# Shaping a minibinder against a Bacteroidales peptidase-domain protein

The target is a peptidase S24/S26A/S26B/S26C domain-containing protein from Bacteroidales, and the sequence shown may be just one domain of it. Its binding site combines an N-terminal strand, the helix that follows, and a neighbouring surface of strands and loops.

Target sequence: METRKIQVPNDVLIAEIKRMLDKGHSATFRVKGYSMRPFLENERDIVKIEQTPAESIKENDVVLAEIATKKYVLHRVIDRTDNQLTLRGDGNIQGIEHCLDTDVVGIATAFYRKGRAKPDTIDGVKWKLYSNIWLFLTPFRRILLGLYRRLPFKL

Starting binder, 70 residues: GRKYFGVRVPMNEDGGSDYSIVEVAYERDEDDEDDDDLSEDEKIEMALEAIREAFENGNDQIAVDPEFQQ

A model of the two together, with the target as the first chain:
């Protein structure tokens, strides 16, 4: 048994993932990056993505969305106006993105944190409580994320 | 063709790259003389084949970390 690392253009990869999601499969991905801290941690956590109707996407959903050619993010919807979405990563201080609801590839429905087999689901108490608290603390993100980065242990 | 044991796809959450590094675990086909000479397009197709096979085998986790490395 051998392993190989292959660079795949995002537009090619996302098209294949979308095709599989449209067939009714779900997809799980290991998170890479820091933009969904503090809930998700780089190369530690796994997110489950499912197909969703564009019309059903609402504020506080976490979506995998194409924000530009070959560029996609896994970020929180912070505003929806008609078919237009505004996105921001939980770990971002000021950065936002815009896309159409039809640019969404899928919605996060479950998070497998810290290697745990039991996920935190989007209808669960932990996710809802985290979301409310973190959004309430938005004005303090710069300080809180700066302190979080220095912690020897991640939540 | 090749027999795939798993595929690992990272989620680049911050939009900072145009590509993703897909890791494929596979068994070398004895009839293939040299898998290491694959073109860029052939490597991409190999990654897509591994992804499709993972989904079709009912594996809802395409980032399978520990089992295929040991």
């Amino acid at each position: 048994m051998e392993t190989r690392k292959i660079q795949v253009p995002n537009d090619v990869l996302i098209a294949e993932i979308k095709r599989m999601l449209d067939k009714g499969h779900s997809a799980t991905f290991r998170v890479k990056g820091y933009s969904m801290r503090p809930f998700l941690e780089n190369e530690r956590d796994i997110v489950k993505i499912e197909q969703t109707p564009a019309e059903s996407i609402k504020e506080n959903d976490v979506v995998l969305a194409e924000i530009a050619t070959k560029k996609y993010v896994l970020h929180r919807v912070i505003d929806r106006t008609d078919n237009q979405l505004t996105l921001r990563g939980d770990g971002n201080i000021q950065g936002i993105e815009h896309c159409l609801d039809t640019d969404v590839v899928g919605i996060a429905t479950a998070f497998y944190r810290k290697g745990r087999a039991k996920p935190d689901t989007i209808d669960g108490v932990k996710w809802k409580l985290y979301s409310n608290i973190w959004l309430f603390l938005t004005p303090f993100r710069r300080i809180l994320l700066g302190l979080y980065r220095r912690l020897p242990f991640k939540l | 063709g090749r027999k795939y044991f798993g595929v690992r796809v990272p989620m680049n959450e911050d939009g900072g790259s145009d590509y993703s590094i897909v890791e494929v675990a596979y068994e070398r086909d004895e009839d293939d003389e040299d898998d290491d000479d694959l073109s860029e397009d052939e490597k991409i197709e190999m990654a897509l084949e591994a992804i499709r096979e993972a989904f079709e085998n009912g594996n809802d986790q395409i980032a399978v970390d520990p089992e295929f490395q040991q």

All structures and binding effects described here come from computational prediction rather than measurement.

Each mutant makes two replacements in the running best, which is initially the starting binder, and they carry forward only if predicted binding improves. Residues of the target are always identified as such; all others belong to the binder.

## The strand along the target's N-terminus

Y19 and A25, in the binder's second strand, rest against target Q7 and M1 respectively. Could you say whether Y19→F with A25→I improves affinity?

No, predicted affinity is steady. F19 keeps target Q7 and also reaches target V8 and P9, while I25 stays against target M1. The extra hydrophobic character seems to offer little here, and neither replacement is kept.

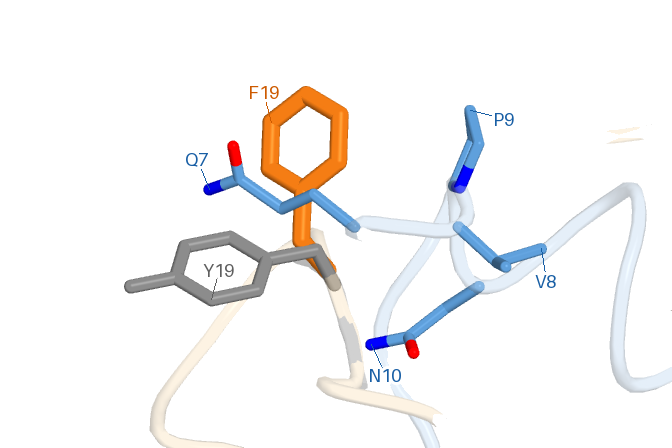
Y19→F beside target Q7, V8, P9 and N10, with the old side chain gray, the new one orange and the target residues blue. These views use one predicted model apiece and draw its polar contacts as dashes; the description keeps to bonds found in a majority of the models.

S20 pairs with the backbone of target V8 and hydrogen-bonds to target N10 and Y72, while L38 only grazes target R4. Is S20→Y with L38→Q a gain, a loss or neutral for binding?

It is a predicted loss. Y20 keeps the backbone pairing but trades its other hydrogen bonds for contact with target N10, L13 and I14. Q38 bonds to target R4, which loses its salt bridge to binder D36. Giving up serine's compact polar network is a plausible cost, though either replacement could contribute.

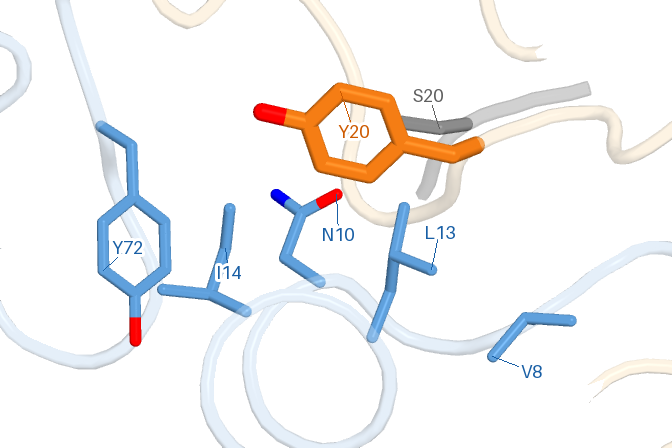
S20→Y among target V8, N10, L13, I14 and Y72.

## The binder's helix and the loop between its strands

D18 bonds through its backbone to target N10, touches target K70 and forms a salt bridge with target K71. F55 lies against target M20, H25 and A27. In the model, does D18→E with F55→W tighten or loosen the complex?

It tightens the modelled complex, and this mutant becomes the running best. E18 retains only backbone pairing with target N10, W55 meets target I17, M20 and A27, and V9 gains a backbone bond to target R30. The larger ring may fill this hydrophobic patch better, but the gain belongs to the pair.

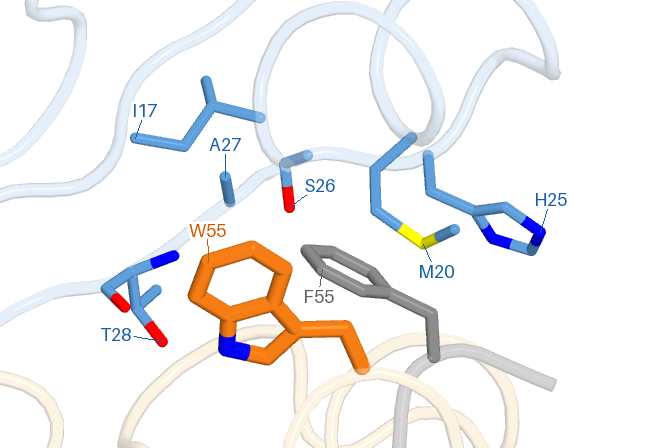
F55→W near target I17, M20, H25 and A27.

D14 lightly brushes target G33, S35, Y72, V73 and H75, and M46 leans on target I6. Would you expect D14→N with M46→E to destabilise the complex?

Yes, the complex is predicted to be greatly destabilised. No reliable binding arrangement emerges, so there are no new contacts to read. A charge beside hydrophobic target I6 may be costly, or the loop may depend on its aspartate.

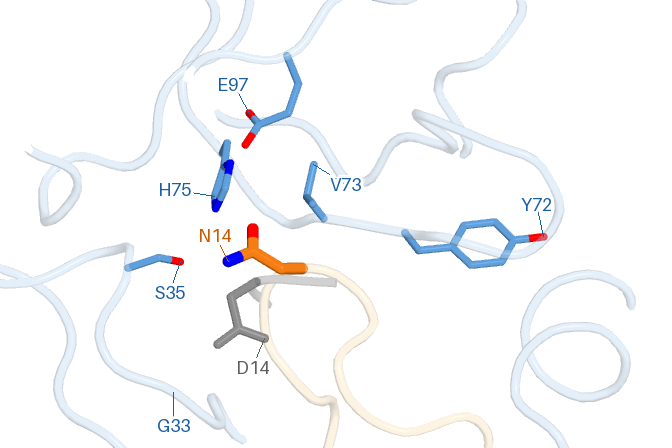
D14→N with target G33, S35, Y72, V73, H75 and E97.

K43 touches target I6, while R52 forms a salt bridge with target E16 and sits near the like-charged target R19. Would K43→L with R52→D make the binder better?

Probably not; predicted binding looks unchanged. L43 contacts target R4 and I6. D52 pairs with target R19 but now faces a like charge in target E16, so the reversal seems to exchange one mix of attraction and repulsion for another.

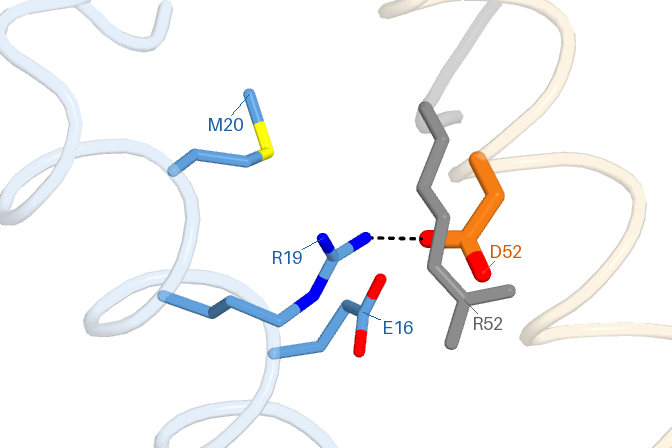
R52→D opposite target E16, R19 and M20.

E13 makes backbone bonds to target K32, L74 and H75, and its side chain hydrogen-bonds to the backbone of target Y34, S35 and M36. E56 touches target M20 and H25 and forms a salt bridge with target K23. Can you tell whether E13→A with E56→A improves affinity?

Yes, predicted affinity improves, and both alanines join the running best. A13 keeps the backbone bonds, and A56 touches only target H25. The lost contacts do not explain a gain. One possibility is that stripping water from a glutamate costs more than its interactions repay.

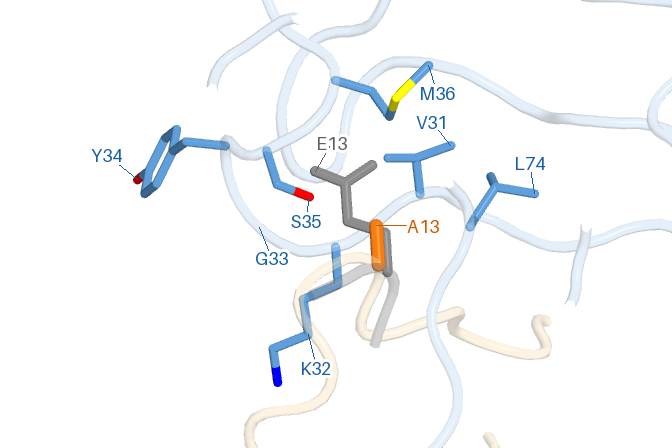
E13→A beside target V31 through M36 and L74.

I21 rests on target K5, and A56 on target H25. Would you call I21→T with A56→E a gain, a loss or neutral?

The prediction is neutral, so I21 and A56 stay. T21 still meets target K5, and E56 recovers its contacts with target M20 and K23. Restoring this glutamate has no evident cost, which hints that position 13 matters more in the previous gain, unless T21 masks an effect.

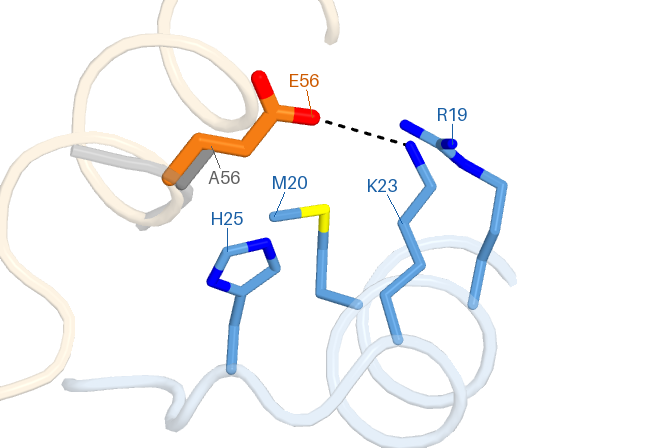
A56→E near target R19, M20, K23 and H25.

## Around the target's helix and adjoining strand

S20 hydrogen-bonds to target V8 and N10, while I51 makes only glancing contact with target L13 and E16. Does S20→W with I51→K tighten or loosen the modelled complex?

It loosens it severely, leaving no trustworthy predicted placement for the binder. Tryptophan may be too bulky for the serine's niche, and lysine may bring a charge into hydrophobic surroundings. Their effects cannot be separated.

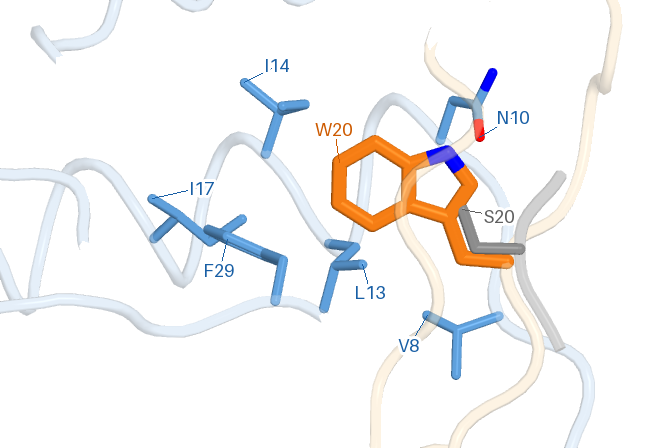
S20→W among target V8, N10, L13, I14, I17 and F29.

S20 has those same bonds, and W55 nestles against target I17, M20, A27 and F29. Should S20→H with W55→H be expected to destabilise the complex?

Yes, the modelled complex is likely destabilised. H20 still bonds to target V8 and N10 and adds contact with target L13, but its backbone bond to target N10 disappears. H55 keeps only target M20. Crowding at position 20 and poorer hydrophobic coverage at position 55 are both plausible causes.

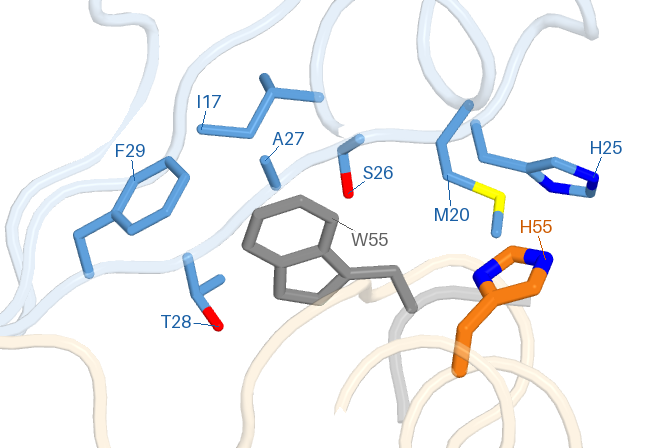
W55→H near target I17, M20, A27 and F29.

R8 lies against the like-charged target R30, and Q61 just reaches target T28. Would R8→Y with Q61→I make a better binder?

Probably not; it looks worse in the prediction. Y8 hydrogen-bonds to target R30 and I61 pairs with the backbone of target T28, while W55 loses touch with target F29. These mostly attractive changes leave the decline unexplained.

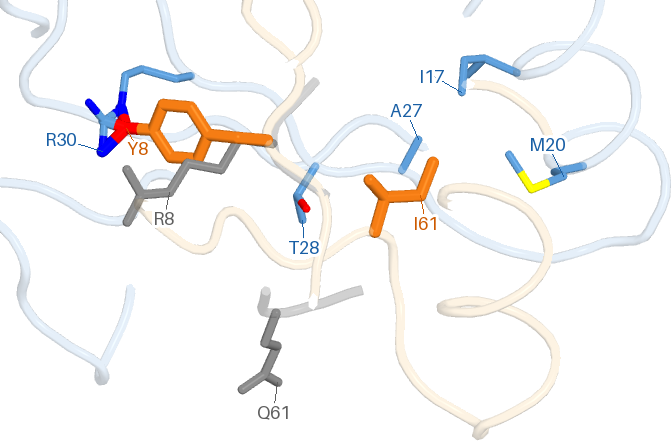
Q61→I and R8→Y with target I17, M20, A27, T28 and R30, the old binder laid onto the new pose.

N12 skims target K32 and Y72, while R52 holds its salt bridge to target E16, close to target R19. Could you judge whether N12→H with R52→V improves affinity?

No, computed affinity holds steady. H12 rests on target K32, and V52 on target E16 and M20. The salt bridge again seems dispensable, perhaps because removing arginine also relieves repulsion from target R19.

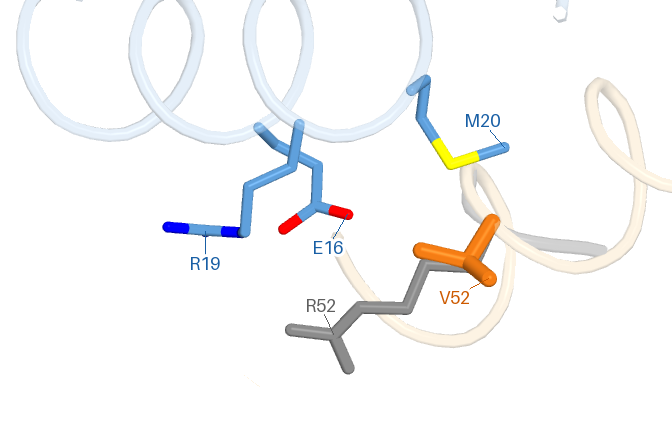
R52→V facing target E16, R19 and M20.

## The binder's strands and flanking loops

F5 contacts target M1, and N12 sits at the fringe of target K32 and Y72. Does F5→L with N12→D count as a gain, a loss or neutral?

It counts as neutral for predicted binding, and the running best stands. L5 and D12 keep much the same contacts as their predecessors, suggesting that target M1 needs no aromatic partner and that position 12 is tolerant.

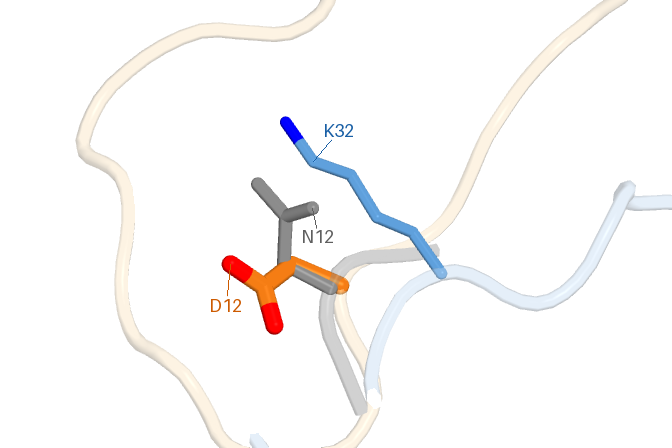
N12→D next to target K32.

M11 pairs with the backbone of target R30 and K32 and tucks its side chain against target F29, L64 and L74. R52 bridges to target E16. In the model, does M11→K with R52→E tighten or loosen the complex?

It loosens the complex drastically, and no dependable bound structure is predicted. Since aspartate and valine appear tolerated at position 52, suspicion falls on burying a lysine in the methionine's hydrophobic pocket, although that replacement is not tested alone.

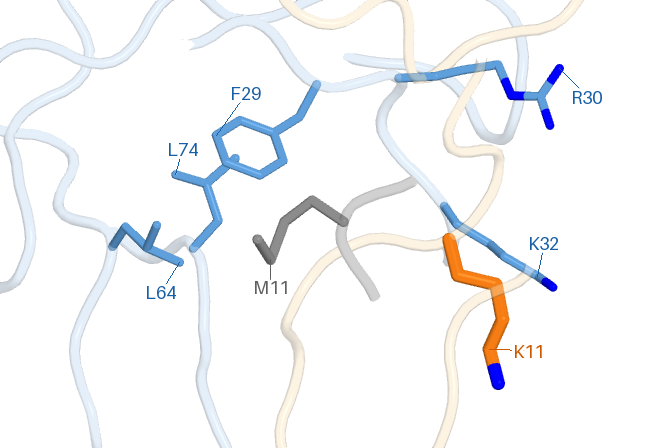
M11→K with target F29, R30, K32, L64 and L74, the mutant laid onto the earlier design's pose.

I21 touches target K5, while D60 hydrogen-bonds to target S26 and, through its backbone, to target T28. Would you expect I21→T with D60→L to destabilise the complex?

Yes, the prediction is a less stable complex. T21 adds a hydrogen bond to target Q7, but L60 scarcely reaches target S26 and T28. Because I21→T also appears in a neutral mutant, the lost polar contacts at position 60 are the likelier cause.

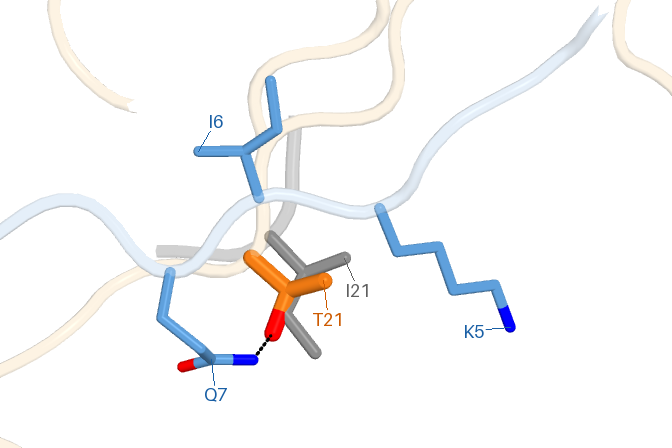
I21→T alongside target K5, I6 and Q7.

F5 lies against target M1, and P10 has only faint contact with target F29 and R30. Would F5→L with P10→E make the binder better?

Probably, yes: predicted binding improves, and both replacements enter the running best. L5 keeps target M1, while E10 lies against target R30 and K32. Glutamate may suit these positive neighbours, and it fits a strand more readily than proline. The earlier neutral mutant containing F5→L supports that reading without proving it.

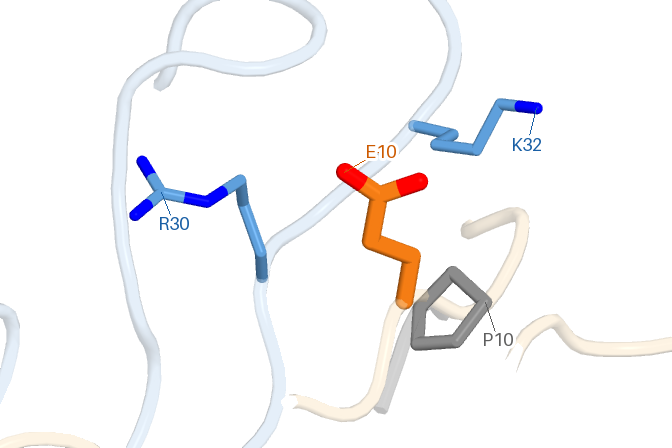
P10→E beside target R30 and K32.

D14 is in light contact with target G33, S35, Y72, V73 and H75, while E67 has no lasting contact with the target. Can you say whether D14→V with E67→L improves affinity?

No, predicted affinity drops sharply. V14 touches target G33, and L67 still finds no steady partner. A13 loses its backbone bonds to target L74 and H75, and G15 its bond to target Y72. Both mutants that replace D14 fare very poorly, so the aspartate may hold this loop in shape, though each carries a second replacement.

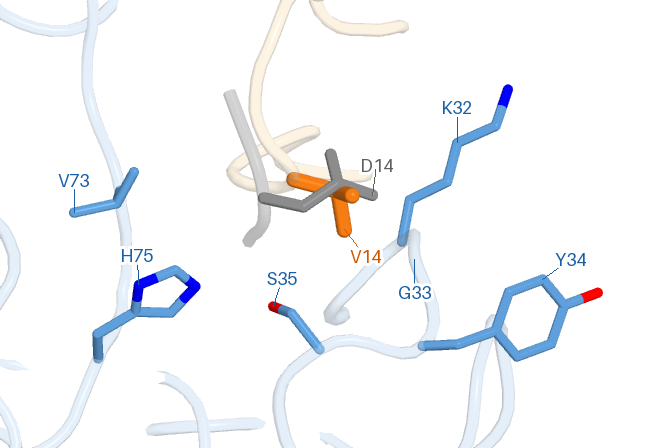
D14→V among target K32 through S35, V73 and H75.

N12 grazes target K32, G33 and Y72, and E23 leans on target K5. Is N12→D with E23→S a gain, a loss or neutral?

It is neutral in the model, and neither replacement is kept. D12 remains peripheral, and S23 only brushes target R4 and K5. Neither original side chain seems to contribute much.

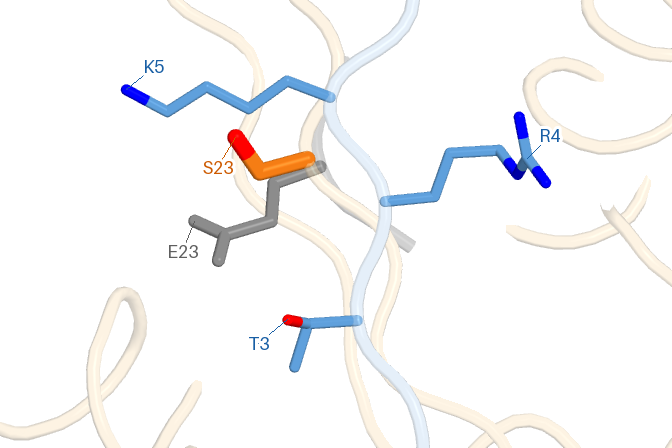
E23→S alongside target T3, R4 and K5.

Q61 now bonds through its backbone to target T28 and touches target T28, F29 and I46, while E67 has no regular partner. Does Q61→P with E67→D tighten or loosen the computed complex?

Neither; the modelled complex is about as stable as before. P61 meets target I46 and Y112 as binder I62 loses them, and D67 just reaches target R30. Contacts seem to be redistributed without net benefit.

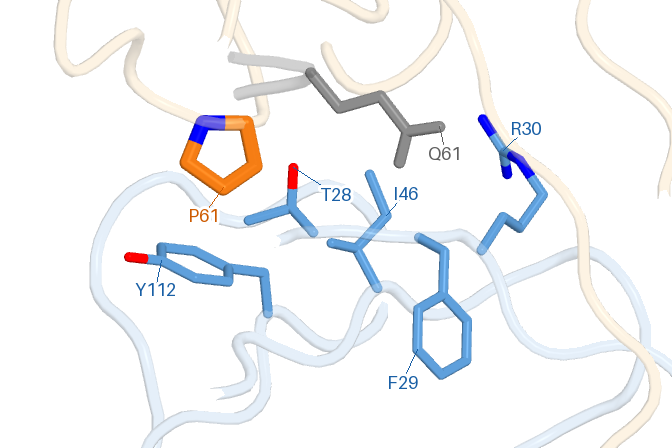
Q61→P near target T28, F29, R30, I46 and Y112.

## The interface as a whole

The best design overall carries F5→L, P10→E, E13→A, D18→E, F55→W and E56→A, and it is predicted to bind far better than the starting binder.

Final sequence: GRKYLGVRVEMNADGGSEYSIVEVAYERDEDDEDDDDLSEDEKIEMALEAIREAWANGNDQIAVDPEFQQ

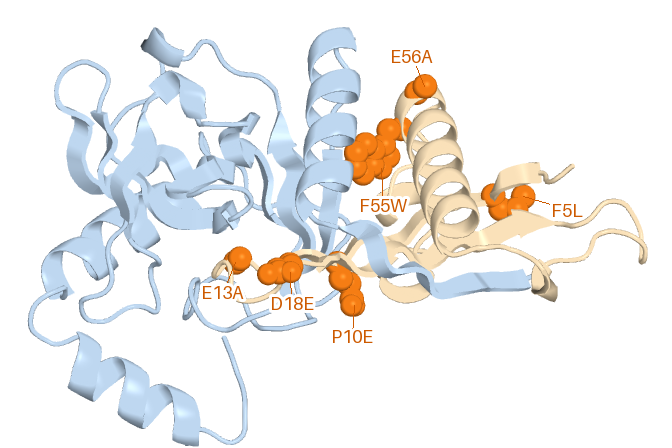
The whole final complex, with the target pale blue, the binder pale orange and the side chains that differ from the start as orange spheres.

The predictions favour a binder built on backbone pairing. S20, V22, V24 and Y26 run along the target's N-terminal strand, V9 and M11 pair with target R30 and K32, and the loop residues A13 and G15 fasten to target L74 and Y72.

Side-chain preferences are inferences, since every replacement comes with a partner. The model favours hydrophobic anchors: methionine at position 11 against target L13, I14 and F29, a large aromatic at 55 against target I17, M20 and A27, and a nonpolar residue at 46 beside target I6. It also favours a small serine at 20, alanine at 13, aspartate at 14 and 60, and glutamate at 10 near target R30 and K32. Positions 12 and 23 appear forgiving, as does the salt bridge at 52.

The changes to avoid, on these predictions, are bulk at position 20, charge at hydrophobic positions 11, 46 and 51, a smaller polar ring at 55, and anything that disturbs the backbone bonds around D14.